User: The target is the YdhG-like domain-containing protein.

Target sequence: MRSNQTTPPNIDQYIAGFPVEVQALLQKIRMTIHQAAPGAEETISYQIPAFTLKGSYLIYFAAYKKHIGLYPAPRGSEEFKEELSAYAGGKGTVQFPLDKPIPLGLIKRIVKFRIKKNRERAEAGAKKKSSAKAKRRSNTK

Starting minibinder sequence: GLALEKLVNAPYPSPKALIRTLYELVVKIGLVVSPDNDNYARAMHALMDFLDDELATVSEEERAIRDALKAIREIVAEHPAAEKVLEEFVASQ

The two are predicted to dock like this:
């Protein structure tokens, strides 16, 4: 069944637009993301499945004819660089072929890496805001 | 063709703004050519590389734009429905 309709409003309806064997695989990926990120919330962003955690985007995935795309892929990270080199994709994308086992363990590790990166970004942003507030208070004394 | 040229040559505040615009176009094209189209997948991947704004240089973003435009041109050349979507998208901008 080919969907030629509107953007799906949620991940359930996104998945329902694919063949049944692809649906099962997408549900496994969805569950793996939830396992890796307790408290993650589902949404549709850029018209594909997305997950947020504590208000920040965590991970996206989409199904294509012969592969699953996962975004963002941490190809610049030393932890993942060699392992991700086995998969097609660009600087921030990875393609997992549908005719081979989907590496759910790798996906779980990528999601956990994303949580860490988002936490580090939030901490860096909080330090900048705290420092800026201290400057303003100092200037008003 | 001409419609795509008009879209690309419009004023944008940054390469990433054009990337977001092209992504919206590609998604609409995907509704009429489906995710099974190889050039649709190529366009999506080129643009998704750089939607996260953390690490991309302007040079990398411009390359992504060129790659996405190549894929979009192939789709439009092969699919009259995609050409119509492109024309309507540009008219709505």
């Amino acid at each position: 069944m080919r969907s030629n309709q509107t953007t799906p409003p949620n991940i359930d309806q996104y998945i329902a637009g694919f063949p049944v064997e692809v649906q099962a695989l997408l549900q496994k990926i969805r569950m793996t993301i939830h396992q890796a990120a307790p408290g993650a919330e589902e949404t549709i962003s850029y018209q594909i499945p997305a997950f947020t955690l504590k208000g920040s985007y965590l991970i996206y995935f989409a199904a294509y004819k012969k592969h699953i795309g996962l975004y963002p892929a941490p190809r610049g990270s030393e932890e993942f660089k060699e392992e991700l080199s086995a998969y097609a994709g660009g600087k921030g994308t990875v393609q997992f072929p549908l005719d081979k086992p989907i590496p759910l363990g790798l996906i779980k590790r990528i999601v956990k890496f994303r949580i860490k990166k988002n936490r580090e970004r939030a901490e860096a942003g909080a330090k900048k805001k705290s420092s800026a507030k201290a400057k303003r208070r100092s200037n008003t004394k | 063709g001409l419609a795509l040229e008009k879209l690309v040559n419009a004023p944008y505040p940054s390469p990433k703004a054009l990337i977001r615009t092209l992504y919206e176009l590609v998604v609409k094209i995907g509704l009429v050519v489906s995710p099974d189209n190889d050039n649709y997948a190529r366009a999506m991947h080129a643009l998704m590389d750089f939607l996260d704004d953390e690490l991309a240089t302007v040079s990398e973003e411009e390359r992504a734009i060129r790659d996405a435009l190549k894929a979009i041109r192939e789709i439009v050349a092969e699919h009259p429905a995609a050409e119509k979507v492109l024309e309507e998208f540009v008219a709505s901008q």

Advisor: All structures and binding effects here are computed rather than observed.

User: Would Y23L in the binder help or hurt the interaction with the target?

Advisor: Help, and greatly, by prediction. In helix 2, Y23 rests against the target's Y46 and hydrogen-bonds to its backbone. Leucine gives up the bond but keeps the contact, which suggests that a smaller nonpolar side chain fits better here. This variant becomes the template, the running best on which edits are made.

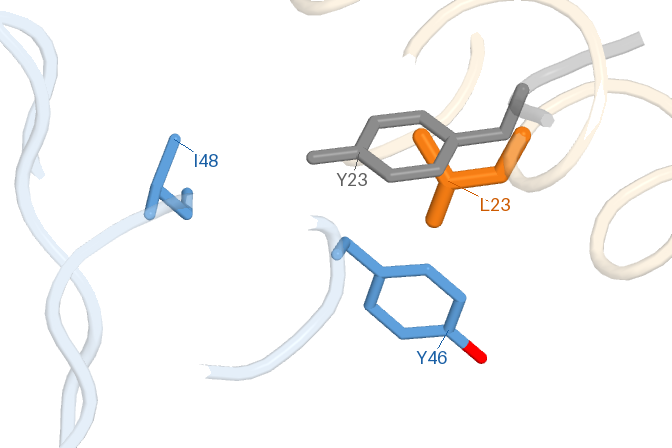
Y23L beside the target's Y46 and I48, with the old side chain gray, the new one orange and target residues blue. These views use one predicted model apiece and draw its polar contacts as dashes; the text counts only contacts that most of the models share.

User: What is the expected effect of H45L on binding?

Advisor: It is expected to diminish binding sharply. From helix 3, H45 nestles among the target's Y64, H67, Y71 and Q95, hydrogen-bonding to H67 and Y71. Leucine cannot form those bonds and meets the target's G89 and T93 instead. Losing that polar network probably explains the drop.

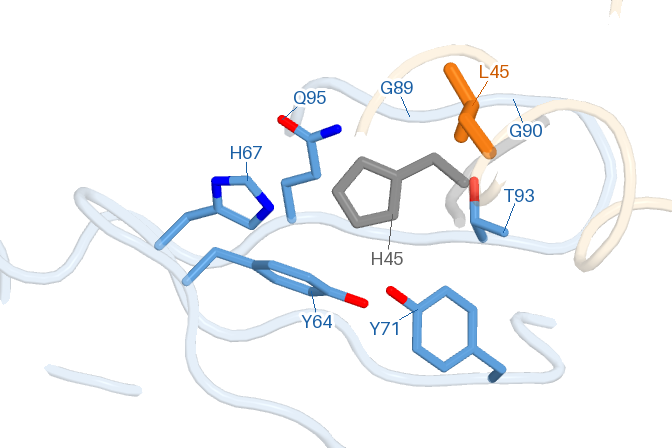
H45L among target residues including Y64, H67, Y71 and Q95.

User: Is S34D with Y40N something I'd regret ordering, binding-wise?

Advisor: Probably; predicted binding gets much worse. The binder's loop residue S34 only grazes the target's M1, while Y40 in helix 3 leans on the target's Y64. Neither replacement holds a contact, and the binder's M44 also leaves Y64. The lost aromatic ring is a plausible cause, but this variant cannot separate the edits.

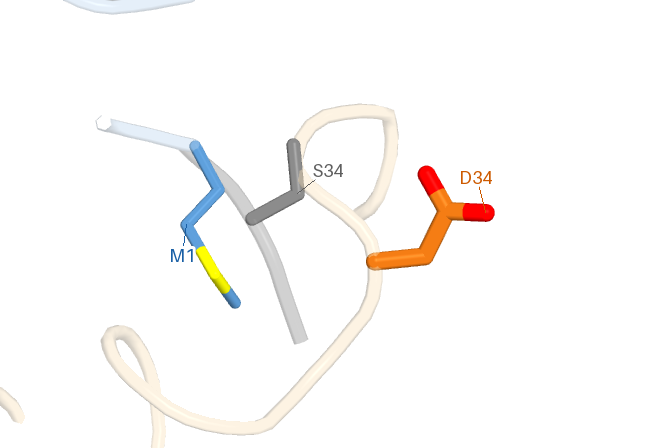
S34D near the target's M1, with the old binder laid onto the new pose.

User: Would F50E help or hurt?

Advisor: Hurt, the prediction says. F50 in helix 3 lies against the target's K91, and glutamate swaps that contact for a salt bridge. Lysine has a long hydrocarbon stem, and covering it may be worth more here than pairing with its charge.

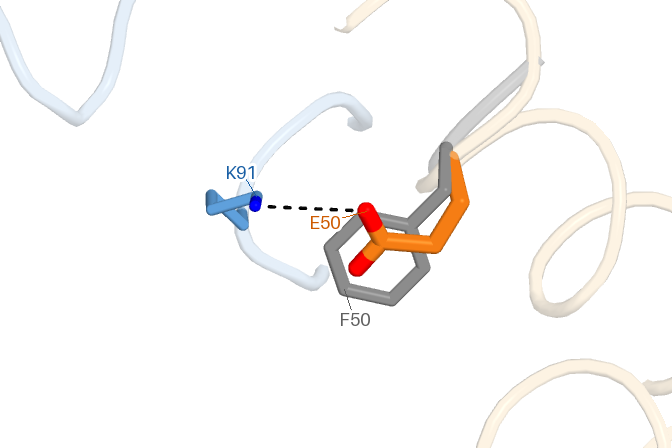
F50E beside the target's K91.

User: What should I expect from L23D?

Advisor: Much weaker predicted binding. Aspartate still touches the target's Y46, but a charge against an aromatic ring is likely a poor substitute for leucine's nonpolar surface. Elsewhere, the binder's M48 gains contact with Y46, while its F50 loses the target's K91.

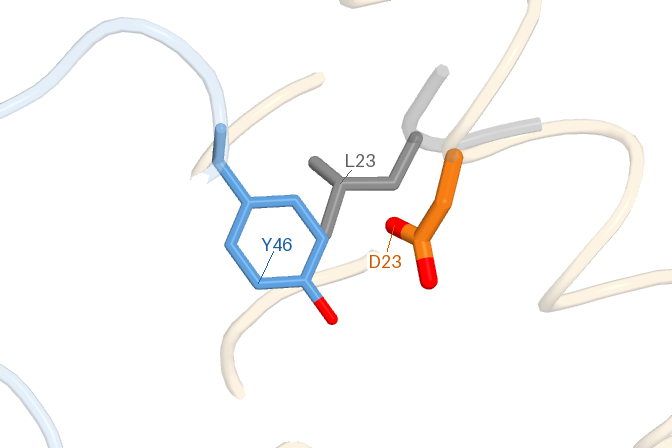
L23D beside the target's Y46.

User: Would I regret ordering D36W?

Advisor: Not really; modelled binding is about unchanged. The binder's loop residue D36 touches the target's M1 and K65, and tryptophan also reaches its F18. The extra surface brings no evident benefit, so the template keeps D36.

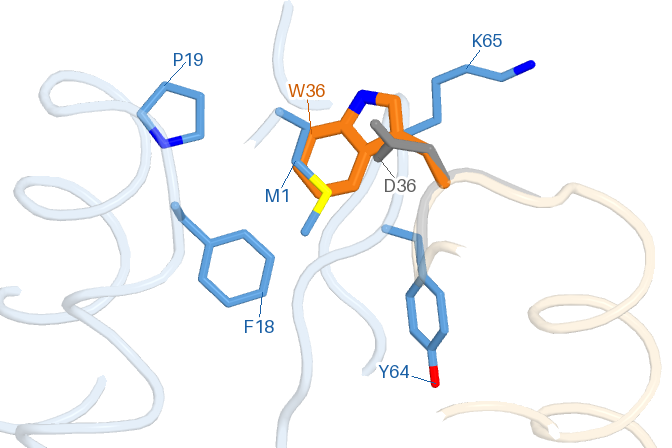
D36W among target residues including M1, F18 and K65.

User: Would D36A together with F50N help or hurt?

Advisor: Hurt, as computed. Alanine keeps the target's K65 but loses its M1, and asparagine gives up F50's hold on the target's K91. The result resembles F50E, which points toward the missing ring, though D36A may contribute.

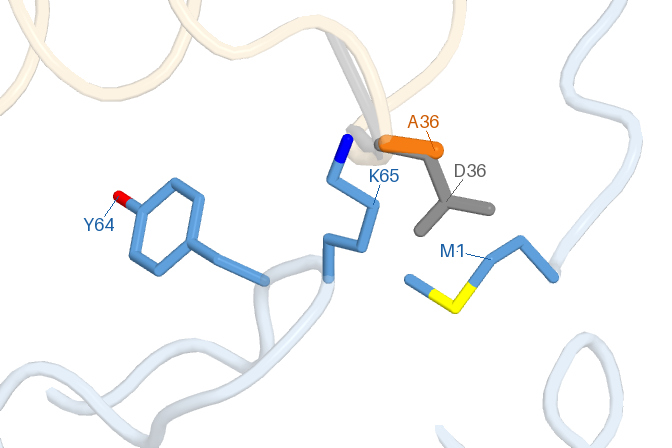
D36A near the target's M1, Y64 and K65.

User: What is the expected effect of E60L?

Advisor: It is expected to diminish binding. From helix 4, E60 forms a salt bridge with the target's K91, which leucine hardly reaches. That lysine seems to favor both a ring alongside it and an acid from this position.

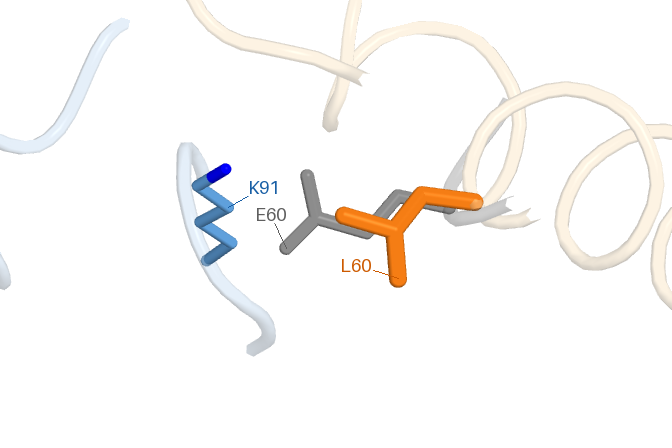
E60L near the target's K91.

User: Is S34G an edit I'd regret?

Advisor: No, it improves predicted binding. Serine only brushes the target's M1 and glycine has no lasting contact, so direct interactions don't explain the gain. Glycine may let the loop settle differently: the binder's L31 gains contact with the target's N4, although its V27 loses a backbone hydrogen bond to the target's Q47. S34G joins Y23L in the template.

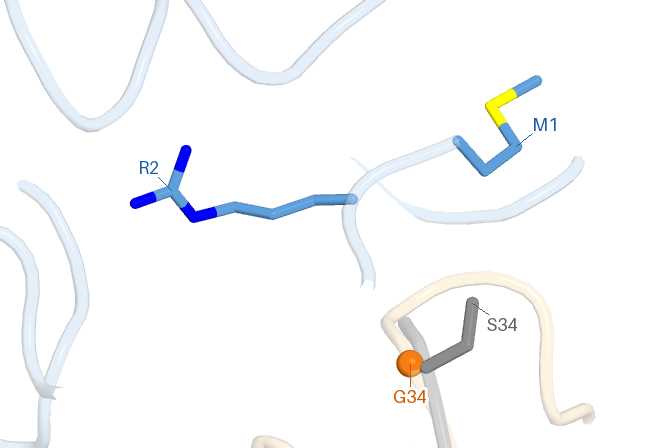
S34G near the target's M1 and R2.

User: Would Y40N alone help or hurt?

Advisor: Hurt badly, by prediction. Asparagine loses the tyrosine's contact with the target's Y64, and the binder's M44 again parts from that ring. New contacts from the binder's D36 to the target's Y64 and K65 backbone don't compensate. Y40 appears to hold a hydrophobic cluster together.

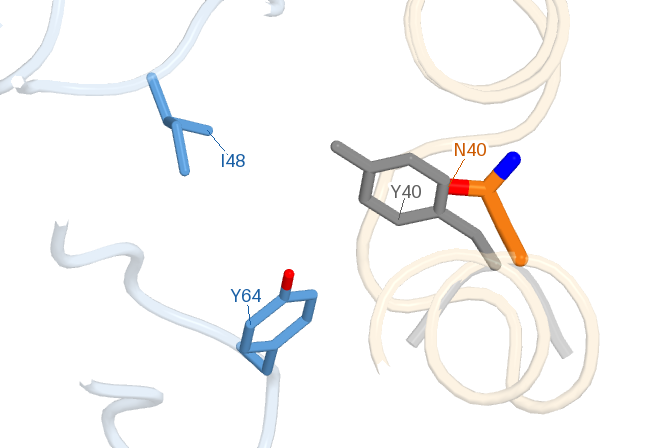
Y40N near the target's I48 and Y64.

User: In short, what is L23W expected to do?

Advisor: It is expected to weaken binding greatly. Tryptophan touches the target's Y46 as leucine does, but the binder's L51 loses its contact with that residue. Since tyrosine also fares far worse than leucine, large rings probably crowd this spot.

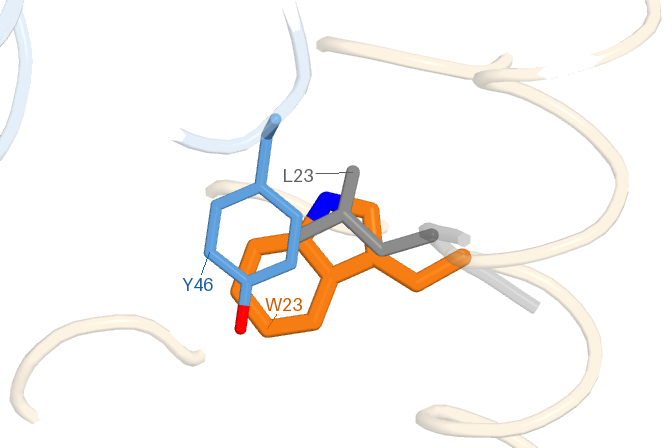
L23W beside the target's Y46.

User: Would I regret H45D?

Advisor: Probably; computed binding gets worse. Aspartate hydrogen-bonds to the target's H67, Y71 and Q95, but lacks histidine's snug fit against them and the target's Y64. Taken with H45L, this suggests that the site needs both polar atoms and a ring's surface.

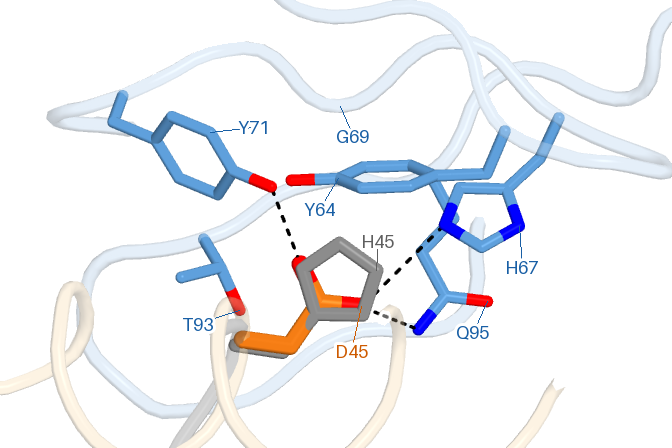
H45D among target residues including Y64, H67, Y71 and Q95.

User: Would E24D help or hurt?

Advisor: Neither, really, in the prediction. E24 in helix 2 rests on the target's Y46, while the shorter aspartate only skims it. That contact seems dispensable, and the template stays as it is.

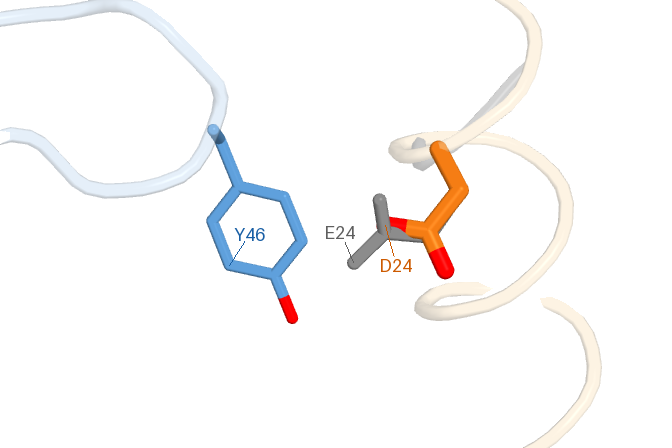
E24D beside the target's Y46.

User: What is the expected effect of E24D combined with D52F?

Advisor: Essentially none is expected. D24 again only skims the target's Y46. The binder's loop residue D52 touches the target's P72 and forms salt bridges with its R114 and R121. Phenylalanine keeps P72 and trades the arginines for the target's Y60, so nonpolar contact may offset the lost charge pairing. Neither edit is kept.

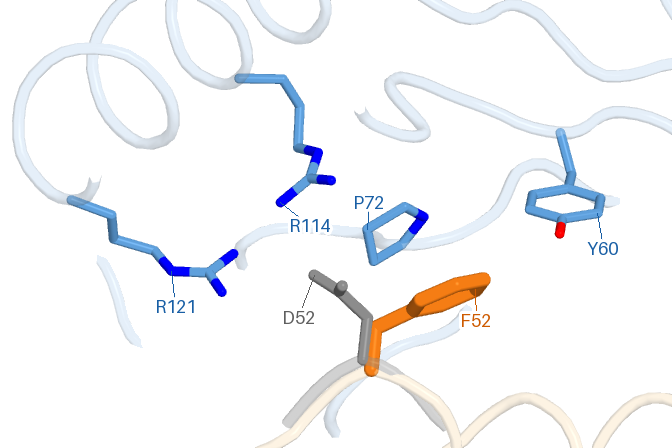
D52F among the target's Y60, P72, R114 and R121.

User: Is F50Y with E60S something I'd regret ordering?

Advisor: Probably; predicted binding weakens. Neither replacement stays in touch with the target's K91, so both the ring contact and the salt bridge go. This agrees with the earlier single edits at these positions, though each edit's share is unknown.

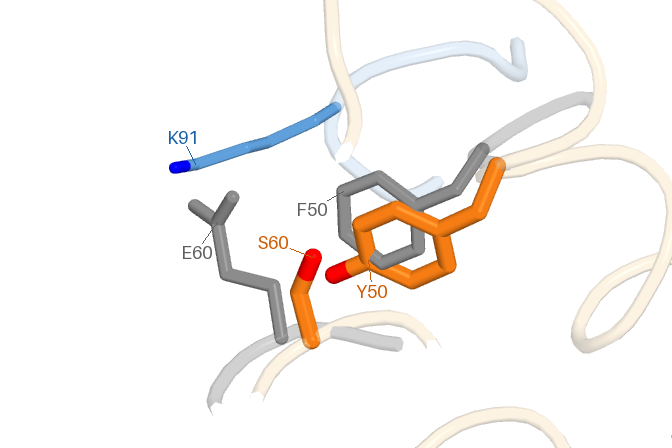
F50Y and E60S near the target's K91.

User: Would D49E help or hurt?

Advisor: Neither, as modelled. D49 in helix 3 hydrogen-bonds to the target's backbone at K91, G92 and T93, and to the T93 side chain. Glutamate loses the bonds to T93 but keeps the others and still lies along this loop, which seems enough. The template retains D49.

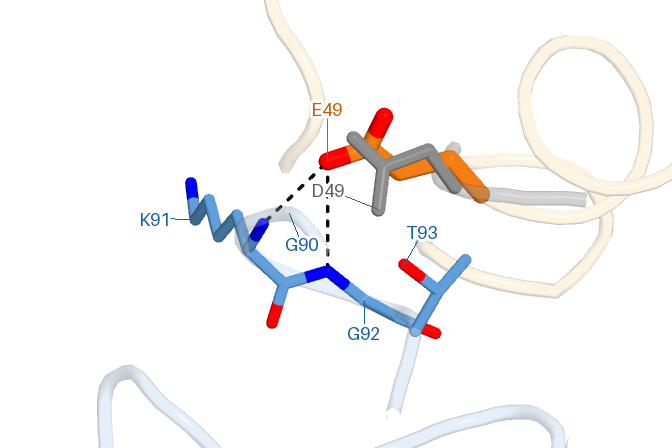
D49E beside the target's G90, K91, G92 and T93.

User: What should I expect from V27G together with L55D?

Advisor: They are expected to enhance binding. V27 in helix 2 sits against the target's Y46 and Q47, which glycine scarcely reaches, and binder loop position 55 has no stable target contact before or after. The binder's L51 gains the target's Y60, perhaps through a small shift, but the contacts don't clearly explain the gain and neither edit is isolated. Both enter the template.

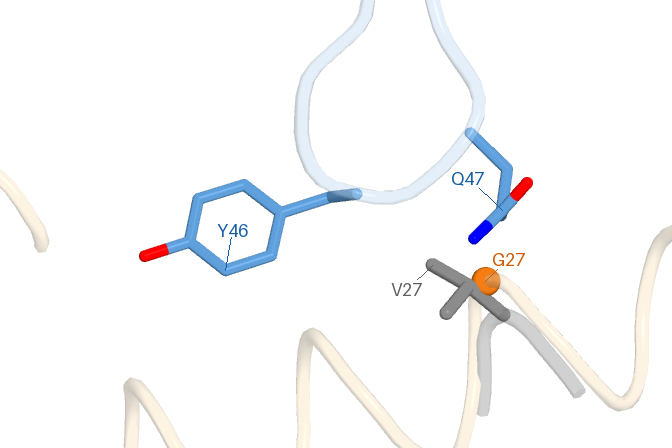
V27G near the target's Y46 and Q47.

User: Would I regret ordering D49L?

Advisor: Not really; predicted binding stays about level. Leucine loses aspartate's side-chain hydrogen bonds, yet still meets the target's G90 and T93 and keeps a backbone-to-backbone bond with its G92. Those side-chain bonds may only just repay the cost of taking an acid out of water. The edit is not kept.

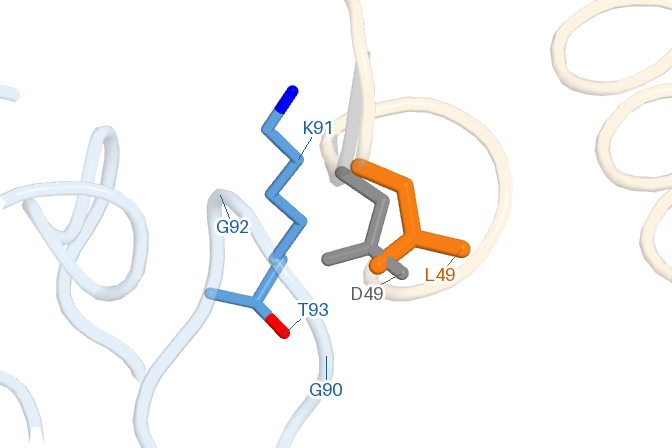
D49L beside the target's G90, K91, G92 and T93.

User: Would R20K help or hurt?

Advisor: Neither, by prediction. At this helix 2 position, arginine and lysine both carry a positive charge and only graze the target's Y46, so little changes. The template keeps R20.

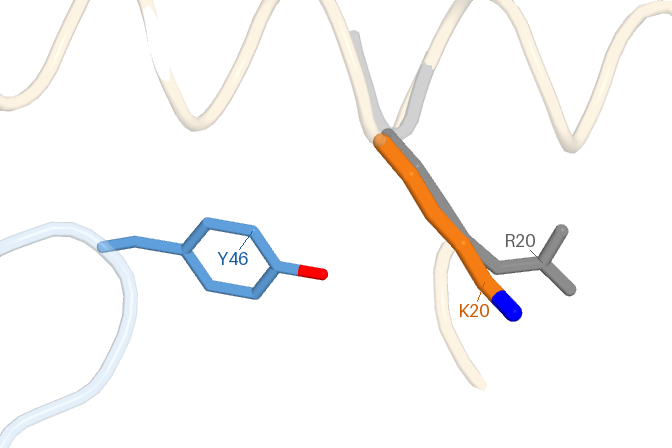
R20K near the target's Y46.

User: Which design is best overall?

Advisor: The template carrying Y23L, V27G, S34G and L55D. It is predicted to bind far better than the start, and its interface is modelled with confidence.

Its sequence: GLALEKLVNAPYPSPKALIRTLLELVGKIGLVVGPDNDNYARAMHALMDFLDDEDATVSEEERAIRDALKAIREIVAEHPAAEKVLEEFVASQ

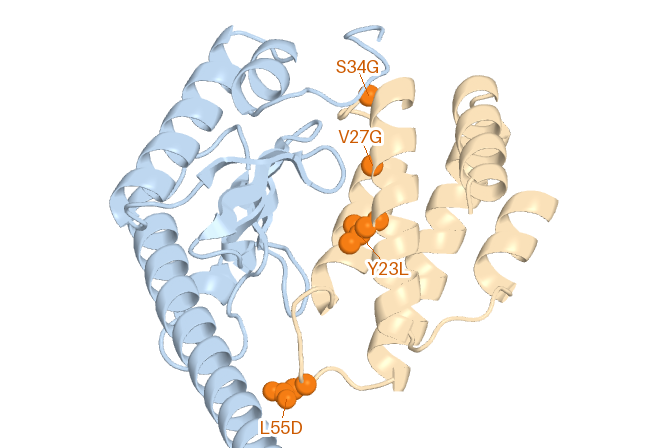
The final complex, with the target pale blue, the binder pale orange and side chains that differ from the start as orange spheres.

User: What does this target want from a binder?

Advisor: The predictions favor an interface centered on binder helix 3, with an aromatic Y40 against the target's Y64, and H45 supplying both a ring and hydrogen bonds near the target's H67 and Y71. The target's Y46 prefers a medium-sized nonpolar partner, leucine, at binder position 23. Its K91 is best served by the binder's F50 ring and acidic E60.

Glycine is favored at binder position 34, as are G27 and D55 taken together. Binder positions 20, 24, 36, 49 and 52 tolerate at least some change, even where hydrogen bonds or salt bridges are lost. In the binder, the predictions argue against an acid or a large ring at 23, a small polar residue at 40, and giving up the histidine at 45, the phenylalanine at 50 or the negative charge at 60.